# Side-chain swaps in an antibody Fv modelled against the toxin HicA

Target, toxin HicA from Actinomycetota: MTKQKAIIKALRKAAKARNMPFEQAPRKGGNHDIWLLDGKMIVIPRHKEIPELTTASIYKQAAEKLGKDWWK

Starting Fv: VH: QVQLQESGPGLVKPSETLSLTCAVSGYSITSGDMLGWIRQPPGKGLEWIGSIIVDAPTNYNPSLKSRVTISVDTSKNQFSLKLSSVTAADTAVYYCAGSEFGSTSYLNWGQGTLVTVSS VL: QSVLTQPPSVSAAPGQKVTISCSGSSSYMVNRLVSWYQQLPGTAPKRLIYDNNKRSSGIPDRFSGSKSGTSATLGITGLQTGDEADYYCGTANRNLVFVFGGGTKLEIK

This is the structural model for those sequences.
Amino acid sequence: MTKQKAIIKALRKAAKARNMPFEQAPRKGGNHDIWLLDGKMIVIPRHKEIPELTTASIYKQAAEKLGKDWWK
Amino acid sequence: QVQLQESGPGLVKPSETLSLTCAVSGYSITSGDMLGWIRQPPGKGLEWIGSIIVDAPTNYNPSLKSRVTISVDTSKNQFSLKLSSVTAADTAVYYCAGSEFGSTSYLNWGQGTLVTVSS
Amino acid sequence: QSVLTQPPSVSAAPGQKVTISCSGSSSYMVNRLVSWYQQLPGTAPKRLIYDNNKRSSGIPDRFSGSKSGTSATLGITGLQTGDEADYYCGTANRNLVFVFGGGTKLEIK
């Protein structure tokens, strides 16, 4: 299990290092939050704790912008 | 070979609710997919109505927001549009459309269905 | 009036090239991804370009896209009579509110 806050922090740090905007779309209904990484949607479950397979999937969503294996 | 197909009544009376369904084939609707509705009045440009991101927020054109509901039924692999309190100004070709994961644009389009609002 | 501004029409001869512009406010253009759509007469729109400059699968490389500041451009080279269509740009703001440009009619003369 990985905290949602830790996933967001990793994405924010990696985006900042690459001079890319990382912004949250406004929160509304649903079970997922939407973040925009240089305009690309990154979909993150609205839970405090995220399963490891889902965490890996989120990081792979970002790989087009942040590079292959950027979280390793 | 993703295919989207609109269905619903082609004629709706003023003040009633326009209701359309989009059937999706060639892939299964899953969390994070963006699915939208776009309309085009005869001889006019494209107007975005709204989109649903599966298991995430639904977003609507601010000018239509009070009258629009978009929903998804993953068990039927379908999504739908309801537009309430219609007038003649709502006469248009209605398109359903979908995106590949993570995109904010519309890759797959239905063929469109004309809905006429008339007494 | 559309939030994204496009010229109402452009024209060119077969074999030539044309550009179609799309401009809007910072909220719809800066840090946003522009897409381009072709609508042939009597048909549904077809996405040509996404993410500012990426071609959709099956789109020939004579179609290109670019974006700078608050303006985006669709380029079409080697014009063919079959390119006669309406062309729309589109983008979403931070709130994921999507807008299309007003559309540009391309005439091949």
């Amino acid at each position: 299990m990985t905290k949602q806050k830790a996933i967001i922090k990793a994405l924010r740090k990696a985006a900042k290092a690459r001079n890319m905007p990382f912004e949250q779309a406004p929160r509304k209904g649903g079970n997922h939050d939407i973040w925009l990484l240089d305009g690309k949607m990154i979909v993150i479950p609205r839970h405090k704790e995220i399963p490891e397979l889902t965490t890996a999937s989120i990081y792979k969503q970002a790989a087009e912008k942040l590079g292959k294996d950027w979280w390793k | 070979q993703v295919q989207l197909q609109e269905s619903g009544p082609g004629l709706v009376k003023p003040s009633e609710t326009l209701s359309l369904t989009c059937a999706v084939s060639g892939y299964s609707i899953t969390s994070g997919d963006m699915l939208g509705w776009i309309r085009q009045p005869p001889g006019k440009g494209l107007e975005w109505i709204g989109s649903i991101i599966v298991d995430a927020p639904t977003n609507y054109n601010p000018s239509l927001k009070s009258r629009v509901t978009i929903s998804v039924d993953t068990s039927k692999n379908q999504f739908s549009l309801k537009l309430s309190s219609v007038t003649a100004a709502d006469t248009a070709v209605y398109y359903c459309a979908g995106s590949e994961f993570g995109s904010t644009s519309y890759l797959n389009w239905g063929q469109g269905t004309l809905v006429t609002v008339s007494s | 009036q559309s939030v994204l501004t496009q010229p109402p029409s452009v024209s060119a001869a077969p074999g030539q090239k044309v550009t179609i512009s799309c401009s809007g406010s910072s909220s719809y253009m800066v840090n946003r991804l522009v897409s381009w759509y072709q609508q042939l007469p009597g048909t549904a729109p077809k996405r040509l370009i996404y993410d500012n400059n990426k071609r959709s699968s099956g789109i020939p490389d004579r179609f290109s896209g670019s974006k700078s500041g608050t303006s985006a451009t669709l380029g079409i080279t080697g014009l063919q009579t079959g390119d006669e269509a309406d062309y729309y740009c589109g983008t979403a703001n931070r709130n994921l509110v999507f807008v299309f440009g007003g559309g540009t009619k391309l005439e091949i003369k």

The site centred on target strand residues E23–A25, H32, I34, L36 and K40–V43, flanked by loops at P21, P26–N31 and D38–G39 and by helical Q61, E64 and K65. Residues were numbered sequentially along each chain, rather than by an antibody scheme. All structures were predicted, and every effect reported here came from a computed assessment of the interface, not from measurement. Each design was compared with the best one so far, called the parent sequence.

## 1. Heavy-chain T104K

In CDR-H3, heavy-chain T104 packed against target M41. The swap to lysine was expected to hurt binding, and the parent sequence was kept. K104 still touched that methionine, but heavy-chain M34 lost contact with it and light-chain L96 left target L36. A long, charged side chain may have unsettled this largely nonpolar patch.

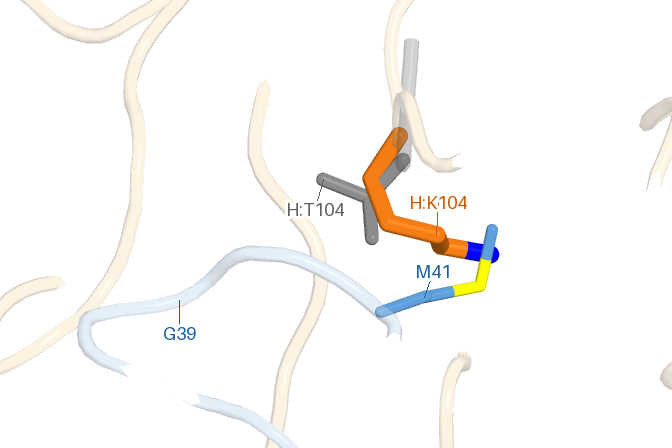
Heavy-chain T104K near target G39 and M41, with the old side chain gray, the new one orange and target residues blue. Each close-up shows one of several predicted models, with close polar atoms joined by dashes; the description keeps to bonds found in a majority of the models.

## 2. Light-chain L33F

Light-chain L33, in CDR-L1, rested on target G39. With phenylalanine here, predicted affinity decreased sharply, and the swap was dropped. The complex could not be modelled reliably, so the new contacts were unknown. Glycine lets a partner approach the backbone closely, and there may have been no room for a rigid ring.

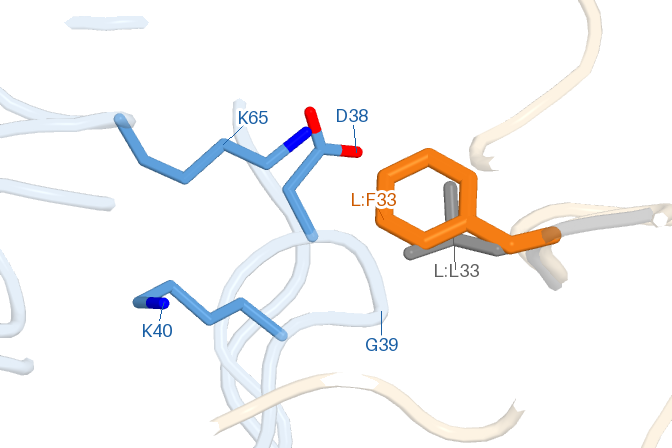
Light-chain L33F beside target D38, G39, K40 and K65.

## 3. Heavy-chain G102N

Heavy-chain G102, in CDR-H3, made a backbone-to-backbone hydrogen bond with target M41. Asparagine was expected to enhance affinity, and this design became the parent sequence.

N102 hydrogen-bonded to the target M41 backbone and to Q61, and packed against K40 and Q61. Light-chain D51 gained a salt bridge to target K40, light-chain L33 packed on the same lysine, and light-chain N31 formed a backbone hydrogen bond with target G39. Heavy-chain M34 lost its contact with target M41. The amide, both a donor and an acceptor, probably helped by linking the target's strand and helix.

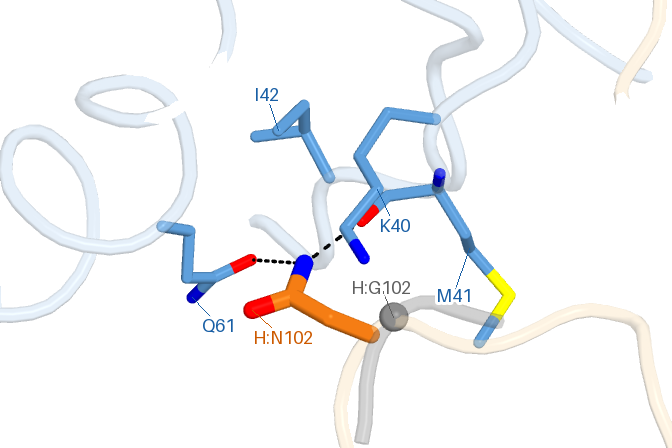
Heavy-chain G102N among target K40, M41, I42 and Q61.

## 4. Heavy-chain T30N

Heavy-chain T30, in CDR-H1, had no persistent contact with the target. Asparagine left predicted affinity essentially unchanged and was not adopted. It too stayed clear of the target, which probably explained its neutrality, although heavy-chain N102 no longer packed on target K40.

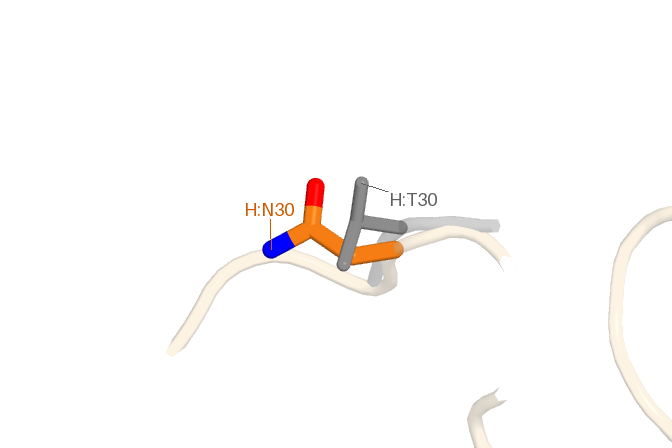
Heavy-chain T30N, with no target residue near enough to be drawn.

## 5. Light-chain N31L and R94K

Light-chain N31 (CDR-L1) touched target P21 and shared a backbone hydrogen bond with G39, while light-chain R94 (CDR-L3) packed on target E23 and hydrogen-bonded to the Q24 backbone. The double swap was expected to give a much weaker binder and was discarded.

L31 kept only the proline contact, and K94 merely grazed target E23, A25, P26 and L36. Heavy-chain N102 gained a backbone bond with target M41 but left K40, and heavy-chain F101 left target V43. The lost light-chain hydrogen bonds were a plausible cause, though neither swap could be blamed alone.

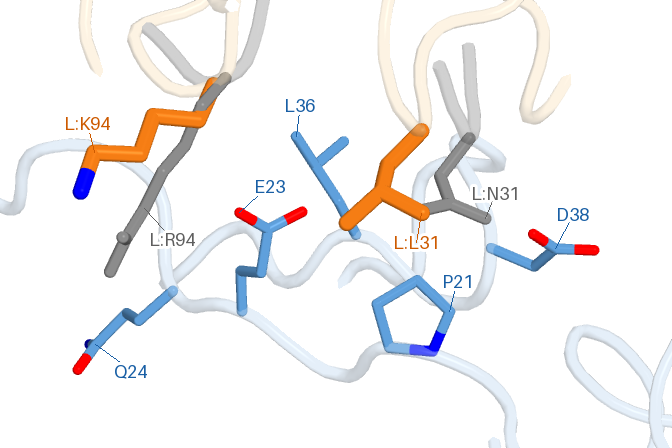
Light-chain N31L and R94K with target P21, E23, Q24, L36 and D38.

## 6. Light-chain N95D

In CDR-L3, light-chain N95 lay against target P26. Aspartate was expected neither to help nor to hurt, so the parent sequence stood. D95 kept the contact, which presumably depended more on size than on charge.

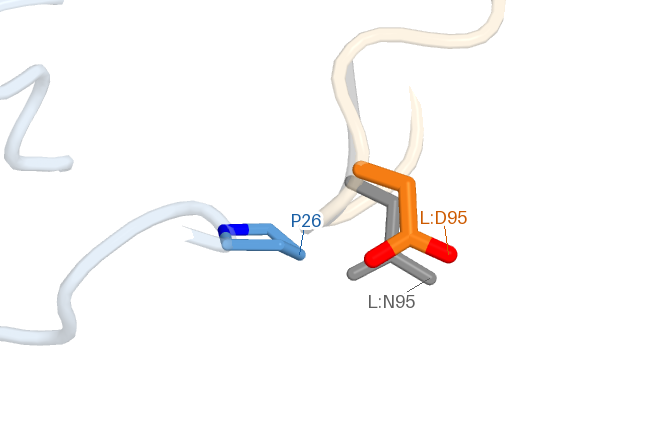
Light-chain N95D next to target P26.

## 7. Light-chain N93D

Light-chain N93, also in CDR-L3, only brushed target L36. Predicted affinity held steady with aspartate, and the swap was not retained. D93 remained just as peripheral, probably too far out for its charge to matter. The packing of heavy-chain N102 on target K40 lapsed without evident cost.

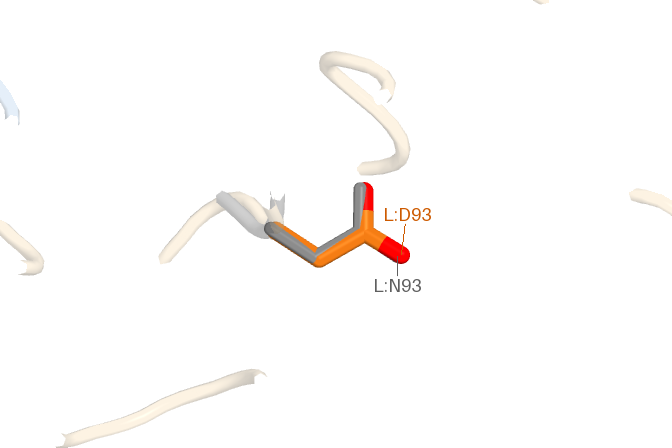
Light-chain N93D, with no target residue within drawing range.

## 8. Heavy-chain F101L

The ring of heavy-chain F101, in CDR-H3, packed on target V43 and Q61. Leucine was expected to give a comparable binder and was not carried forward. L101 touched only the glutamine. Heavy-chain D55 gained packing on target H32 and heavy-chain N102 a backbone bond with target M41, while light-chain N31 lost its bond to target G39. Neither the ring nor the valine contact appeared essential.

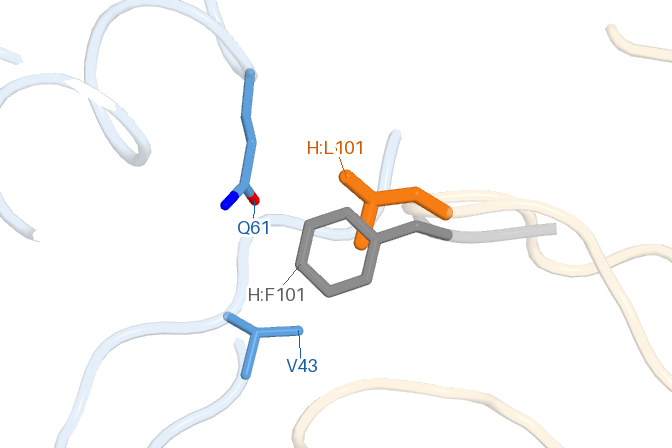
Heavy-chain F101L facing target V43 and Q61.

## 9. Light-chain N31P and R32K

In CDR-L1, light-chain N31 contacted target P21 and the G39 backbone, and light-chain R32 formed a salt bridge with target E23. Together, the swaps were expected to reduce affinity greatly, and both were dropped. No dependable binding arrangement emerged. Proline lacks a backbone NH and may have distorted the loop, or lysine may have paired less well with the glutamate; the design could not separate these possibilities.

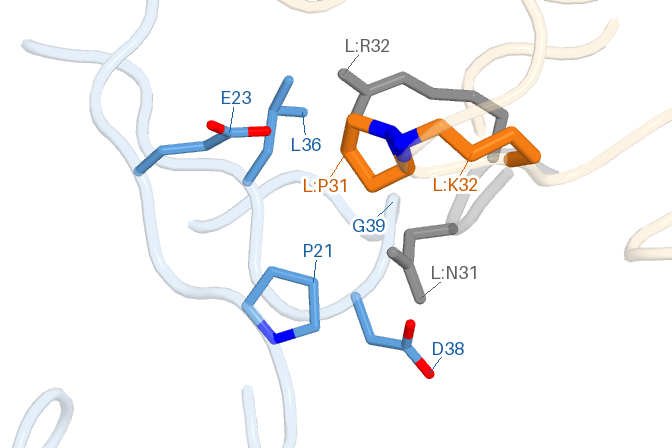
Light-chain N31P and R32K near target P21, E23, L36, D38 and G39.

## 10. Light-chain R94L and L96Y

In CDR-L3, light-chain R94 engaged target E23 and the Q24 backbone, while light-chain L96 sat on target A25, I34 and L36. Predicted affinity decreased steeply for the pair, leaving the parent sequence in place.

L94 packed on target E23, A25, P26 and L36, and Y96 added target M41 to the leucine's contacts. Heavy-chain N59 gained a hydrogen bond to target K28. However, the bond to target Q24 disappeared, as did contacts from heavy-chain A56 to target I34, heavy-chain F101 to target V43 and light-chain N31 to target G39. Removing the charge beside target E23, crowding by tyrosine, or both may have outweighed the added packing.

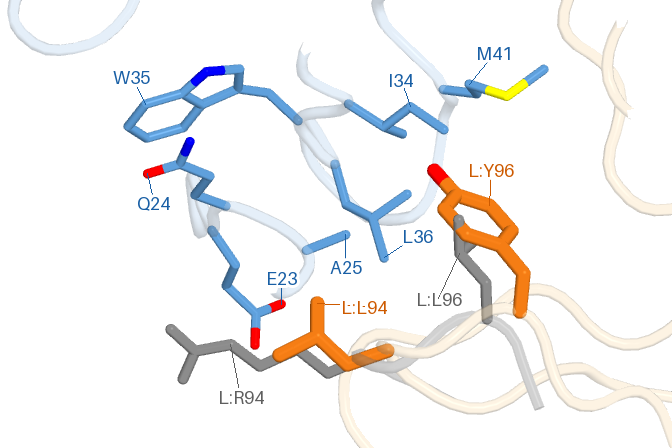
Light-chain R94L and L96Y with target E23, Q24, A25, I34, W35, L36 and M41.

## 11. Heavy-chain I53V and P57G

In CDR-H2, heavy-chain I53 packed on target I34, and heavy-chain P57 on target R27 and K28. This design was expected to be a stronger binder and became the parent sequence.

V53 reached both target I34 and M41. The backbones of heavy-chain A56 and G57 hydrogen-bonded to target R27, and heavy-chain D55 packed on target H32. Contacts from heavy-chain F101 to target V43, and from light-chain N31 and N95 to target G39 and P26, faded. A smaller, more flexible loop may have settled better against the target, but neither swap was tested alone.

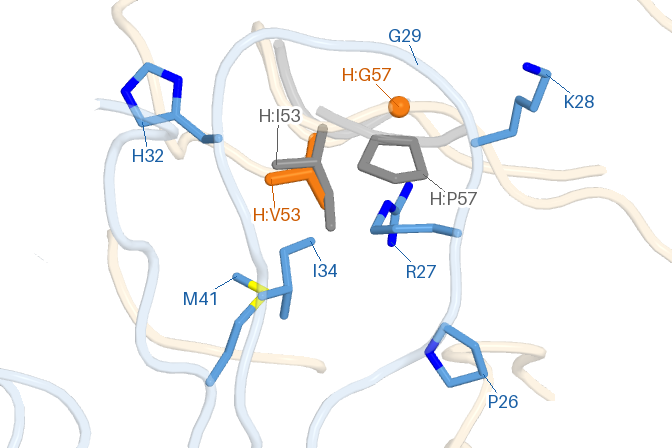
Heavy-chain I53V and P57G with target P26, R27, K28, G29, H32, I34 and M41.

## 12. Light-chain N95D

In the new parent sequence, light-chain N95 only skimmed target P26. Aspartate produced no appreciable change in predicted affinity and was set aside. D95 restored packing on the proline, suggesting that this contact contributed little.

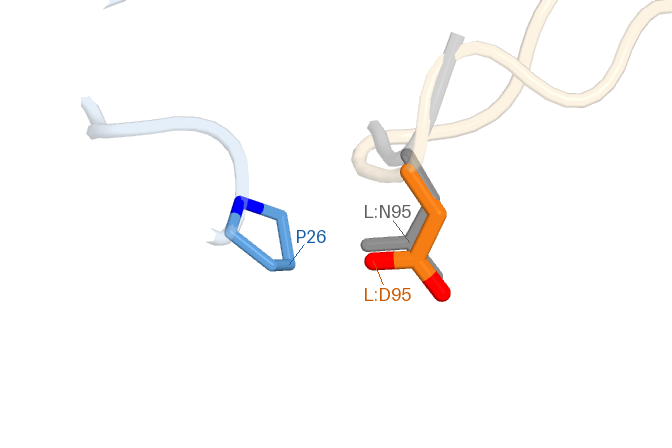
Light-chain N95D alongside target P26.

## 13. Heavy-chain S31P

Heavy-chain S31, in CDR-H1, made only glancing contact with target H32. Predicted affinity increased with proline, and the swap entered the parent sequence.

P31 packed against the histidine. Heavy-chain D55 gained packing on target G30 and N31 and a hydrogen bond to the latter's backbone, while giving up a bond from its own backbone to target H32. The bonds from heavy-chain A56 and G57 to target R27 were also lost. Proline probably offered the histidine a better nonpolar surface and may have stiffened CDR-H1.

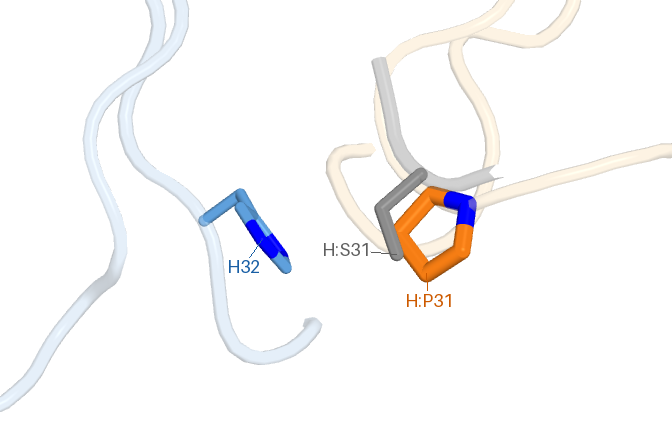
Heavy-chain S31P against target H32.

## 14. Light-chain N95D

With heavy-chain P31 in place, light-chain N95 packed on target P26. Aspartate was again expected to make little difference and was not kept. D95 preserved the contact, and heavy-chain N102 gained a backbone bond with target M41. The position seemed indifferent to amide or carboxylate.

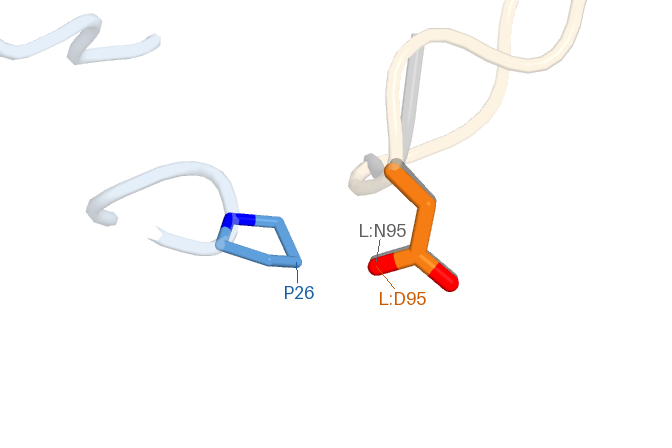
Light-chain N95D and target P26.

## 15. Heavy-chain F101Y

Heavy-chain F101 now packed only on target Q61. With tyrosine, predicted affinity stayed about level, and the parent sequence was retained. Y101 kept the packing and added a hydrogen bond to the glutamine, while heavy-chain T58 lost a backbone bond to target K28. These changes may have cancelled, or the new bond may have offered little over hydration.

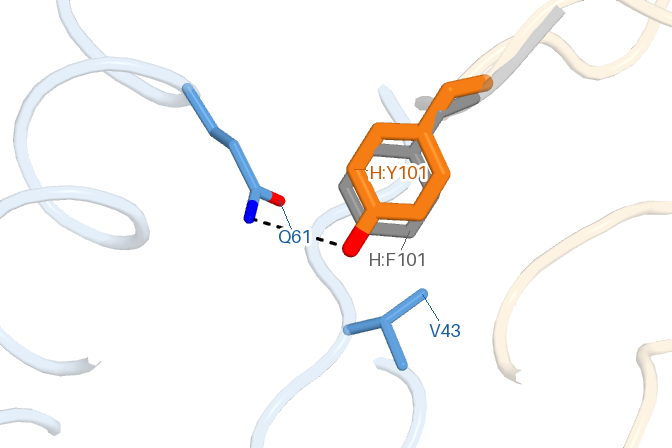
Heavy-chain F101Y near target V43 and Q61.

## The resulting Fv and the target's preferences

Design 13 was the best overall, carrying heavy-chain S31P, I53V, P57G and G102N with the original light chain. Its interface was modelled with confidence, and it was expected to be a much stronger binder than the starting Fv.

Final Fv: VH: QVQLQESGPGLVKPSETLSLTCAVSGYSITPGDMLGWIRQPPGKGLEWIGSIVVDAGTNYNPSLKSRVTISVDTSKNQFSLKLSSVTAADTAVYYCAGSEFNSTSYLNWGQGTLVTVSS VL: QSVLTQPPSVSAAPGQKVTISCSGSSSYMVNRLVSWYQQLPGTAPKRLIYDNNKRSSGIPDRFSGSKSGTSATLGITGLQTGDEADYYCGTANRNLVFVFGGGTKLEIK

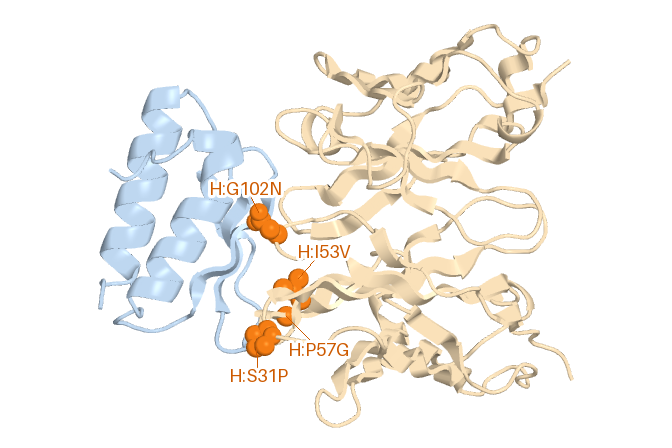
The final complex, with the target pale blue, the Fv pale orange and side chains that differ from the start as orange spheres.

On the heavy chain, the predictions favored a small amide at 102 to engage target K40, Q61 and the M41 backbone, and proline at 31 against target H32. Valine at 53, on target I34, and glycine at 57 were favored as a pair, flanking the heavy-chain D55 hydrogen bonds to target N31 and H32. Threonine suited heavy-chain 104, beside target M41, better than lysine.

On the light chain, the predictions favored keeping R32 and R94 paired with target E23, N31 against the target D38–G39 loop, and L96 on the nonpolar patch of target A25, I34 and L36, although these were changed only in pairs. Light-chain D51 and K54, never varied, supplied salt bridges to target K40 and E64.

Heavy-chain 30 and 101 and light-chain 93 and 95 tolerated the swaps tried without predicted gain. The predictions argued against an aromatic ring at light-chain 33, a long cationic side chain at heavy-chain 104, and paired swaps that removed either light-chain arginine facing target E23, even when lysine preserved the charge.